# Designing a minibinder against an ABC-type transport auxiliary lipoprotein component domain-containing protein

The target is the ABC-type transport auxiliary lipoprotein component domain-containing protein from Xanthomonadales bacterium.

Target sequence: MLRQAPLLLALCLSGGSALACQPVGPLRYVLSHIPSEIGGQDTIRRVEVGAEGCLWVHYPAWDRRAGDWSMQLSGGELAELEQRVQRVSTRHFDTAQLQQGKRQIDAQLQRAPDSRPALSWVAGASRHELQLAPASEQARTLSWTALQHDAQRYEELPELAALWSAVEALMQLSEDARLQPLDRQGGQP

Starting minibinder: DELLAEYRERLRRFARKMDRALDRGENLFEGDEAEGLSREEKKERLREAYRRKFAAAWGVSVEELQ

The predicted pose of the binder on its target:
């Protein structure tokens, strides 16, 4: 019995989009890394994760990778990411309350420094904004400027380290060598 | 050399896009650092910021991108 197995394999191979996935459907997470000083069109690195684990990155115009790239996350990678997100999503992340806590700790350090310096800041600090299930009724947006610095400095505010853990994972995935460019749509005036 | 030429072309296209957005009245600044600047001062500040971002991303000096 002769089968046309090579034709079936060729069709599977012609679907080579398995390397670059389609970033559609309900999104699990959307990370925006917003630069200091300038905002607006095409200045934001954006990382989106779909329900089935397609990760889509938009790099800003100045990045050598400028444009849209994607890759398929493994089930293990999705599970690890979900675990990190759950650590922040199960906490009460109240931005105003945390900013007040930050100010109180800074005031205490100005009066009686410990191993941390009385003053510490990041020149030109960027902002990270993490949206959880953004199209759902349970959508949440968590945002913080100088998140990496503040998560390290303000250990009394464990919410910041939890947020940074999730954000850091998405940022690291956005540097993954498996990312493939999407066919892009230049030529728009 | 070819990479620098491509980079300068990308910067030029991006700057023109941002100039048009600014002419349309879009706010292109993060925060309020542009408070009180004229339209031309805003354009110049944006171009300087873009040159710095592009230069950092490509590991070249701002002067090489002019």
């Amino acid at each position: 019995m002769l089968r046309q197995a090579p034709l079936l394999l060729a069709l599977c191979l012609s679907g080579g989009s398995a390397l670059a996935c389609q970033p559609v459907g309900p999104l699990r997470y959307v990370l925006s890394h917003i630069p200091s000083e300038i905002g607006g069109q095409d200045t934001i690195r954006r990382v989106e994760v779909g329900a089935e684990g397609c990760l889509w990155v938009h790099y800003p115009a100045w990045d050598r990778r400028a444009g849209d790239w994607s890759m398929q996350l493994s089930g293990g990678e999705l599970a690890e990411l979900e675990q990190r997100v759950q650590r922040v999503s199960t906490r009460h992340f109240d931005t105003a309350q945390l900013q007040q806590g930050k100010r109180q700790i800074d005031a205490q350090l100005q009066r009686a420094p410990d191993s941390r310096p009385a003053l510490s800041w990041v020149a030109g600090a960027s902002r990270h904004e993490l949206q959880l299930a953004p199209a759902s009724e349970q959508a949440r947006t968590l945002s913080w400027t100088a998140l990496q610095h503040d998560a390290q400095r303000y250990e009394e505010l464990p919410e910041l380290a939890a947020l940074w853990s999730a954000v850091e994972a998405l940022m690291q995935l956005s540097e993954d060598a498996r990312l493939q460019p999407l066919d892009r749509q230049g030529g728009q005036p | 050399d070819e990479l620098l030429a491509e980079y300068r072309e990308r910067l030029r296209r991006f700057a023109r896009k941002m100039d048009r957005a600014l002419d349309r009245g879009e706010n292109l600044f993060e925060g309020d650092e542009a408070e009180g600047l004229s339209r031309e001062e805003k354009k110049e500040r944006l171009r300087e910021a873009y040159r710095r971002k592009f230069a950092a991303a490509w590991g070249v000096s701002v002067e090489e991108l002019q």

Every structure and every change in binding described here is computed, not measured, so read each one as a prediction.

## R10K, F14R and K53M

What happens when two positions in the binder's first helix and one in its second change together, through R10K, F14R and K53M?

Result: The combination is computed to be strongly unfavorable, so the starting design remains the parent. There, Arg10 hydrogen-bonds to the backbone of target Asp63, Phe14 packs against target Ala61, and Lys53 lies over target Ile38 and Trp62. The variant has no reliable modelled pose, so its new contacts can't be read. F14R probably hurts by putting a charge where a greasy ring met alanine, though the mutations aren't separated.

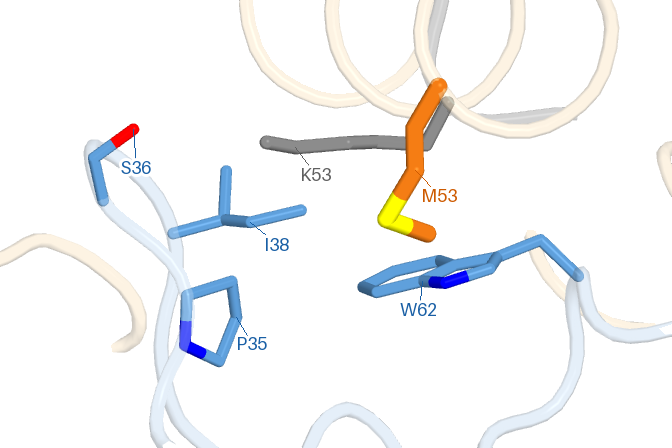
K53M, with the old side chain in gray, the new one in orange and target residues Pro35, Ser36, Ile38 and Trp62 in blue, laid onto the parent's pose. Here and below, any dashes link polar atoms that lie close in one sampled model; the text goes by what most predictions agree on, which may be fewer bonds.

## Y7F, R10K, K53R and F54L

Can gentler swaps work? Y7F and R10K change helix 1, while K53R and F54L change helix 2.

Result: The modelled interaction gets much weaker, and the parent stands. Tyr7 has no steady target contact to lose, but Phe54 packs on target Ala61 and Trp62, next to Lys53's own contact with Trp62. Again the model settles on no dependable pose. One plausible factor is that leucine lacks the aromatic ring phenylalanine offers Trp62, but the other mutations could contribute.

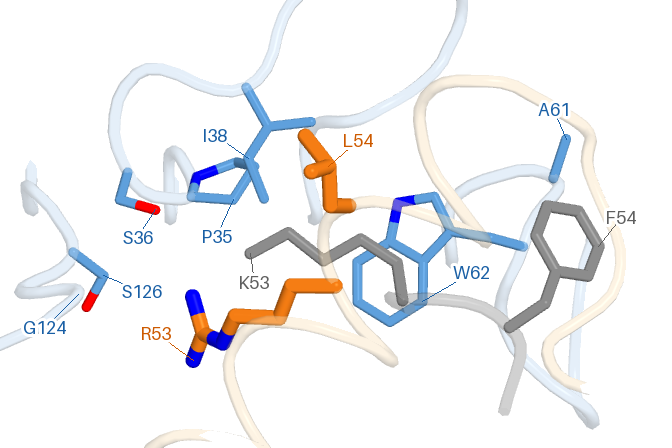
K53R and F54L, shown with target residues Pro35, Ser36, Ile38, Ala61, Trp62, Gly124 and Ser126.

## F14M, M18Q, R24A and K53L

Does the interface tolerate F14M, M18Q and R24A along helix 1, combined with K53L in helix 2?

Result: This variant is predicted to be worse, though not as drastically as the ones above, and it is not carried forward. In the parent, Met18 only grazes target Gln41 and Arg24 touches nothing steadily, so Phe14 and Lys53 have more to lose. The pose is too uncertain to show what replaces them. K53L keeps a greasy side chain but drops the charge, which may matter; the set can't prove it.

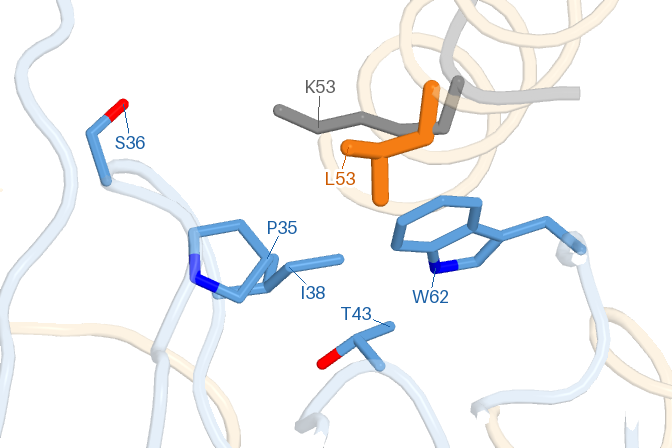
K53L, shown with target residues Pro35, Ser36, Ile38, Thr43 and Trp62.

## Y7F, R13K, L28M and E30Y

What if Y7F and R13K alter quiet positions in helix 1 while L28M and E30Y alter the loop between the helices?

Result: The change is computed to be favorable, and all these mutations pass into the new parent. Glu30 had packed on target Glu37 and Ile38 and formed a salt bridge with target Arg127. Tyr30 gives up that bridge, but its side chain hydrogen-bonds to the backbone of Pro35 and Ile38 and packs across Ser36 to Gly39. Met28 keeps its backbone bond to Gly39 and adds packing on Gly39 and Gly40. A likely reason for the gain is tyrosine's broad, uncharged ring, though L28M may share the credit.

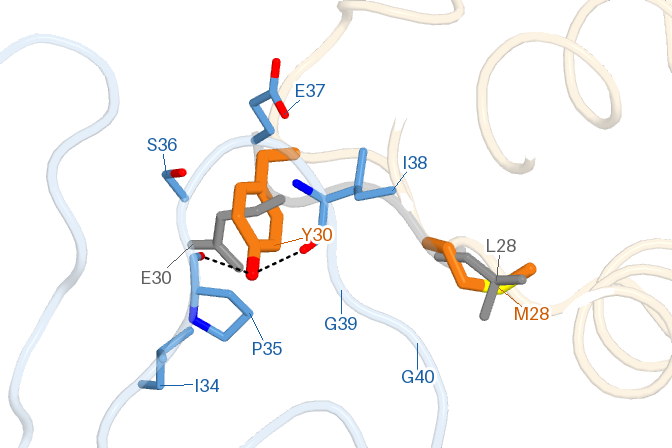
E30Y and L28M, shown with target residues Ile34, Pro35, Ser36, Glu37, Ile38, Gly39 and Gly40.

## L3K, E6D, Y30T and K53A

How much side chain do these positions need? L3K and E6D change helix 1, Y30T trims the loop, and K53A trims helix 2.

Result: The variant is predicted to bind far less well, so the parent is unchanged. In that parent, Leu3 packs on target Arg64, Glu6 makes no steady contact, and Lys53 now hydrogen-bonds to Ser36, both side chain and backbone, while packing on Trp62. No trustworthy pose shows what remains. Threonine and alanine are simply too small to cover what tyrosine and lysine covered, a reasonable partial explanation.

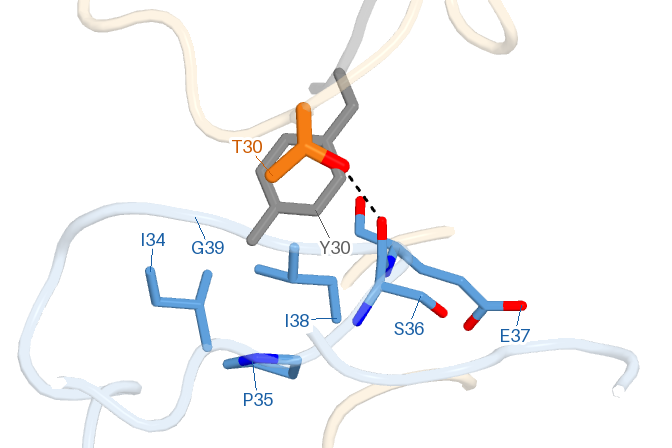
Y30T, shown with target residues Ile34, Pro35, Ser36, Glu37, Ile38 and Gly39.

## R10E, E26N, K53S and W58K

Can the charges be rearranged, with R10E in helix 1, E26N in the loop, and K53S and W58K in helix 2?

Result: The modelled interaction becomes much weaker, and none of these mutations is kept. The parent's Glu26 hydrogen-bonds to target Gln41, and its Trp58 hydrogen-bonds to the backbone of Trp62 and packs on Arg64. The variant's pose is unreliable. R10E probably does harm by placing a negative charge near target Asp63, but the other losses are entangled with it.

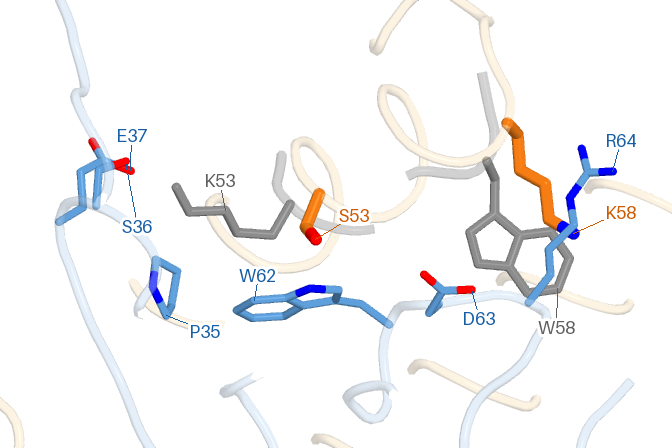
K53S and W58K, laid onto the parent's pose, with target residues Pro35, Ser36, Glu37, Trp62, Asp63 and Arg64.

## F14Q, E26D, Y30M and L46I

Do close relatives and a polar stand-in suffice? The set is F14Q in helix 1, E26D and Y30M in the loop, and L46I in helix 2.

Result: The variant is computed to be unfavorable, a plain rather than severe loss, and the parent stays. Here the pose can be read. Gln14 still packs on target Ala61 and gains a hydrogen bond to the backbone of Gln41. Asp26, however, loses Glu26's bond to Gln41, and Ile46 hardly reaches Ile38. Met30 packs on Ile34 and on Glu37 to Gly39, but has no hydroxyl with which to replace tyrosine's side-chain hydrogen bonds, a likely part of the cost.

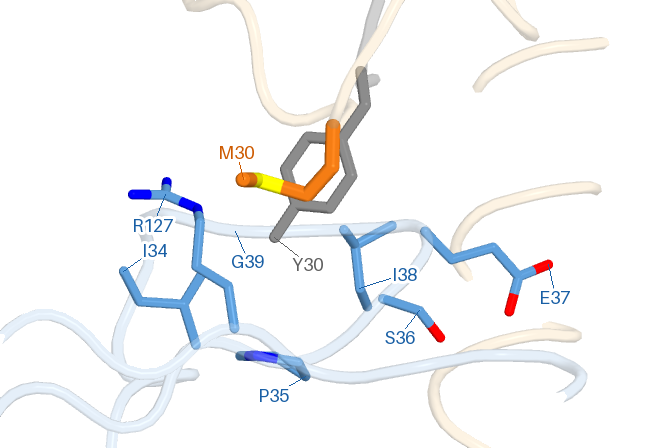
Y30M, shown with target residues Ile34, Pro35, Ser36, Glu37, Ile38, Gly39 and Arg127.

## R10Y, R16E and Y50F

What does an aromatic residue do near the start of helix 1? R10Y is tried with R16E in the same helix and Y50F in helix 2.

Result: This set is predicted to be much worse, and the parent remains as it was. Arg10's hydrogen bond to the backbone of Asp63 is at stake, as is Tyr50's to the backbone of Gly39; Tyr50 also packs on Ile38 and Trp62. Arg16 has no steady contact. Without a confident pose, the contacts don't say which mutation is to blame.

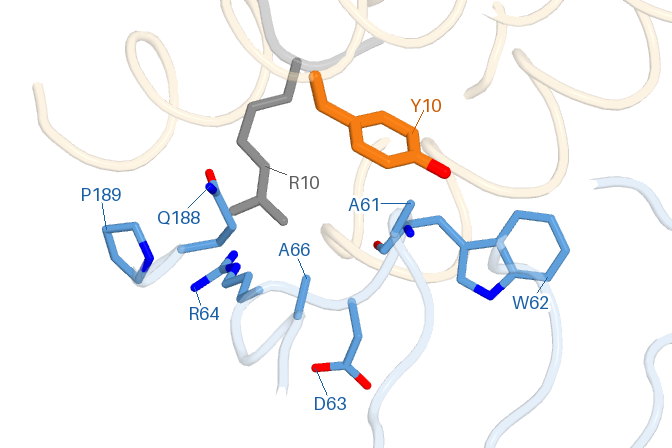
R10Y, laid onto the parent's pose, with target residues Ala61, Trp62, Asp63, Arg64, Ala66, Gln188 and Pro189.

## L3V, R10E, Y30L and F54E

Can L3V and R10E in helix 1, Y30L in the loop and F54E in helix 2 be accommodated together?

Result: The modelled interaction weakens sharply, leaving the parent in place. Phe54 had packed on target Ala61 and Trp62, and Tyr30 had covered the strip from Ser36 to Gly39 with hydrogen bonds to the backbone. No firm pose replaces this. F54E likely contributes by putting a charged group against a largely hydrophobic patch, but the test cannot isolate it.

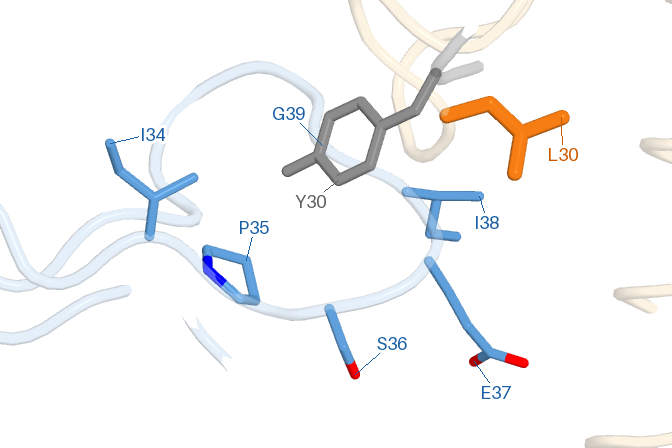
Y30L, laid onto the parent's pose, with target residues Ile34, Pro35, Ser36, Glu37, Ile38 and Gly39.

## F29W, L46I, K53L and W58R

Would a larger ring in the loop, F29W, combine well with L46I, K53L and W58R in helix 2?

Result: The prediction is strongly unfavorable, and the parent is retained. Phe29 and Leu46 both pack on target Ile38, Lys53 serves Ser36 and Trp62, and Trp58 serves Trp62 and Arg64. The variant offers no dependable pose to compare. W58R removes a large aromatic surface and brings a positive charge towards target Arg64, which plausibly hurts alongside the other changes.

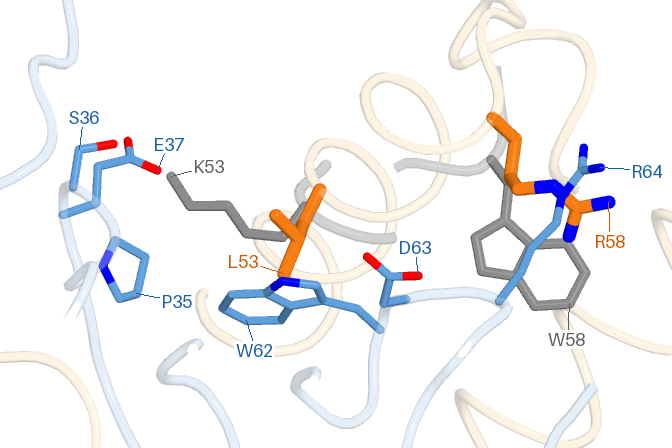
K53L and W58R, laid onto the parent's pose, with target residues Pro35, Ser36, Glu37, Trp62, Asp63 and Arg64.

## F14Q, M18Y, F29M and R52K

What if F14Q and M18Y change helix 1, F29M changes the loop, and R52K preserves a positive charge in helix 2?

Result: The variant is computed to be far weaker than the parent, which is kept. Met18 had packed on target Gly40 and Gln41, Phe29 on Ile38, and Arg52 had formed a salt bridge with Glu37. The new pose is too uncertain to show whether Lys52 holds that bridge. F14Q and F29M both remove aromatic rings from greasy contacts, a possible but unseparated cause.

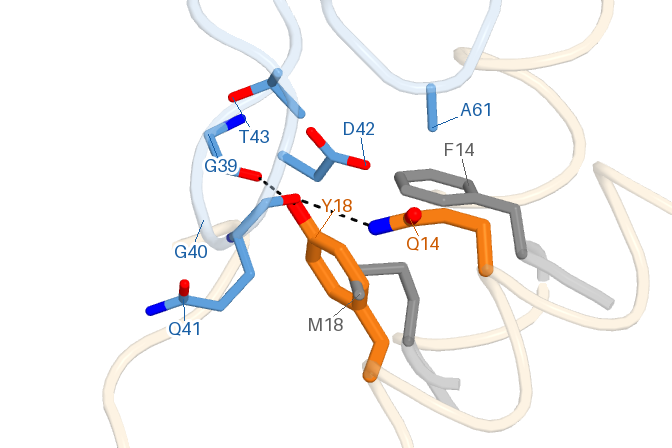
M18Y and F14Q, shown with target residues Gly39, Gly40, Gln41, Asp42, Thr43 and Ala61.

## L3I, M18G and K53E

Can helix 1 take L3I and M18G while helix 2 takes the charge reversal K53E?

Result: The modelled interaction gets much weaker, so nothing is carried forward. Leu3 packs on target Arg64, Met18 on Gly40 and Gln41, and Lys53 bonds to Ser36 while covering Trp62. No confident arrangement survives in the model. Glycine has no side chain with which to replace methionine's packing, which may explain some of the loss; K53E may explain more.

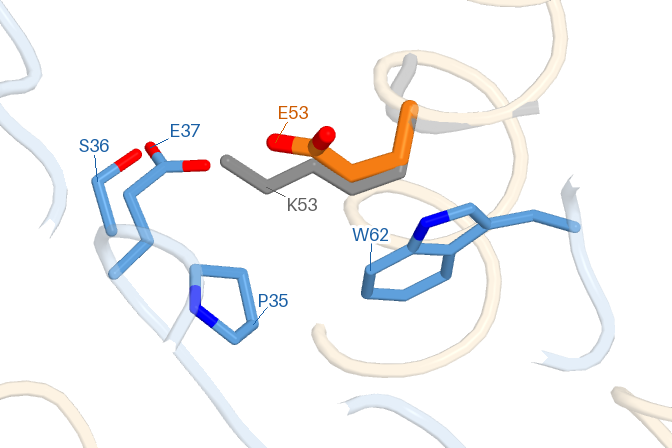
K53E, laid onto the parent's pose, with target residues Pro35, Ser36, Glu37 and Trp62.

## R10Y, M28L and Y50F

R10Y and Y50F return, now without R16E and with M28L in the loop. How does this trio compare with the parent?

Result: It is computed to be favorable and becomes the new parent, with all its mutations. Tyr10 trades Arg10's bond to the Asp63 backbone for packing on target Trp62. Phe50 loses the bond to Gly39 but packs on Ala61 and Trp62. Leu28 keeps the backbone bond to Gly39, and Lys17 gains a salt bridge with target Asp42. More aromatic surface around Trp62 is a sensible explanation, though the contributions aren't separated.

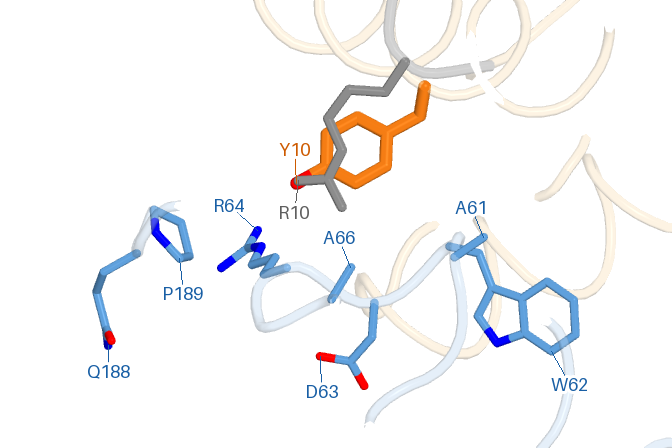
R10Y, shown with target residues Ala61, Trp62, Asp63, Arg64, Ala66, Gln188 and Pro189.

## D1S, R16E, E35K and L46A

What do changes at mostly quiet positions do? D1S sits at the binder's start, R16E in helix 1, E35K in the loop and L46A in helix 2.

Result: The modelled interaction gets stronger, and the whole set enters the new parent. Residues 1, 16 and 35 have no steady target contact before or after, and residue 46 only brushes Ile38 either way. Tyr10 adds packing on target Arg64, while Tyr30 loses its contact with Pro35. These small shifts don't clearly explain the gain.

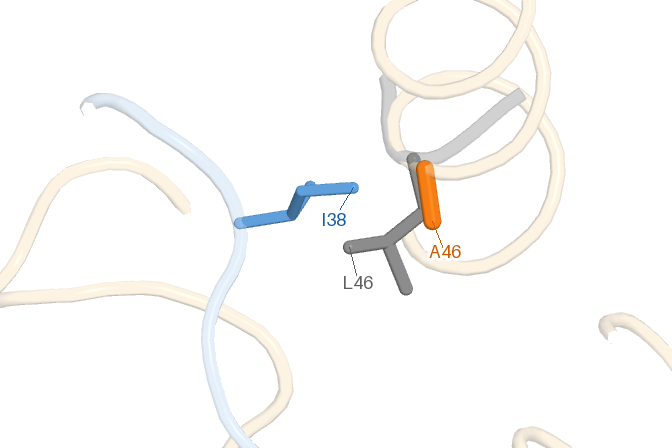
L46A, shown with target residue Ile38.

## Y10R, R24N and W58N

Does arginine suit position 10 in this new context? Y10R is joined by R24N, also in helix 1, and W58N in helix 2.

Result: The variant is predicted to be much worse, and the parent holds. Arg10 bonds to the backbone of target Asp63 and Arg64 and packs on Arg64, but loses Tyr10's packing on Trp62. Asn58 keeps the contacts listed for Trp58, and Leu3 and Glu6 even gain contacts with Arg64. Losing tyrosine's ring beside Trp62 may matter, yet the contacts don't account for so large a drop.

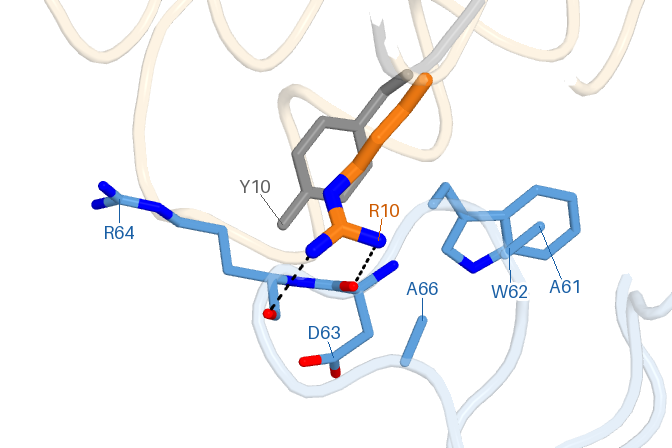
Y10R, shown with target residues Ala61, Trp62, Asp63, Arg64 and Ala66.

## Y10G, F14Y, A46G and K53R

How do Y10G and F14Y in helix 1 fare with A46G and K53R in helix 2?

Result: The combination is computed to be strongly unfavorable, and the parent is unchanged. Tyr10 had packed on target Trp62 and Arg64 and bonded to the backbone of Arg64, while Phe14 had packed on Ile38 and Thr43. The model gives no reliable replacement pose. Y10G removes the whole side chain, a likely contributor among several.

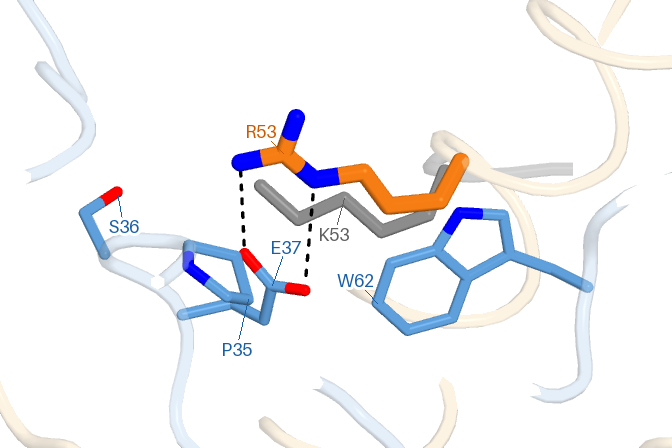
K53R, shown with target residues Pro35, Ser36, Glu37 and Trp62.

## Y10I, L28M and K53R

Can a greasy but non-aromatic residue serve at position 10? Y10I is tested with L28M in the loop and K53R in helix 2.

Result: The modelled interaction is much weaker, so the parent is kept. Ile10 only grazes target Ala61, losing Trp62 and Arg64. Met28 retains the backbone bond to Gly39. Arg53 still packs on Trp62 and bonds to the Ser36 side chain, but not to its backbone. Isoleucine's lack of an aromatic ring and hydroxyl fits the losses at position 10, though K53R may add to the damage.

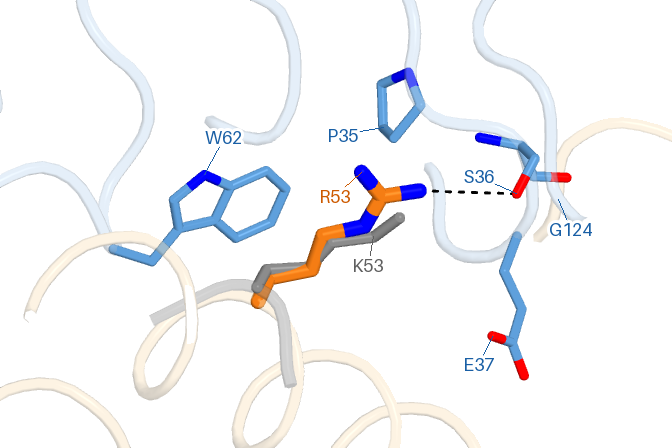
K53R, shown with target residues Pro35, Ser36, Glu37, Trp62 and Gly124.

## The best design

The best design is the parent that emerged from D1S, R16E, E35K and L46A. It is predicted to be far better than the starting minibinder.

Final sequence: SELLAEFREYLRKFAEKMDRALDRGENLFYGDEAKGLSREEKKERAREAFRRKFAAAWGVSVEELQ

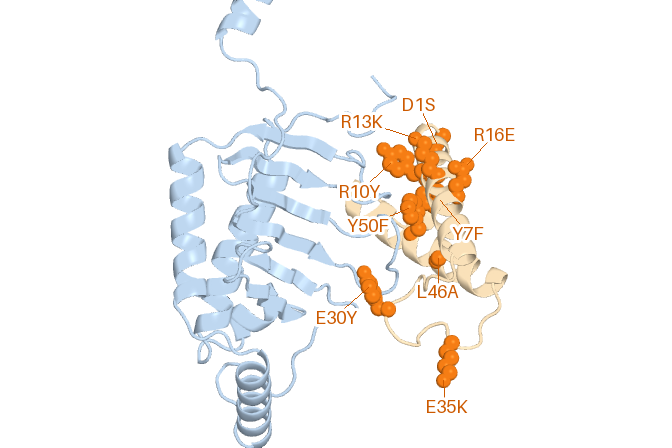
The whole final complex, with the target in pale blue, the binder in pale orange and the side chains that differ from the start as orange spheres.

## What this target wants from a binder

The predictions favor an aromatic cluster around target Trp62 and Arg64. Binder positions 10, 50, 54 and 58 supply it as Tyr, Phe, Phe and Trp. At position 10, arginine, glycine and isoleucine all appear in weaker variants once tyrosine is in place. Tyrosine itself failed in one earlier combination, so its context matters.

Position 53 favors lysine, which can reach polar Ser36 while lying over Trp62. Every replacement came in a losing set, even arginine, but never alone. In the loop, position 30 favors tyrosine over the original glutamate, and threonine, methionine and leucine all accompany losses. Phe14 and Phe29 are also best left aromatic and greasy, with the same caveat about combined changes.

Charge should match its neighbor: Arg52 pairs with target Glu37, and Lys17 with Asp42. Avoid an acid at position 10, near Asp63, and be wary of replacing Trp58 with a positive residue beside Arg64.

Position 28 accepts leucine or methionine while keeping its backbone bond to Gly39, so its side chain seems less decisive. Positions with little target contact, such as 1, 16 and 35, can change without apparent harm in a favorable set, but how much they help remains unresolved.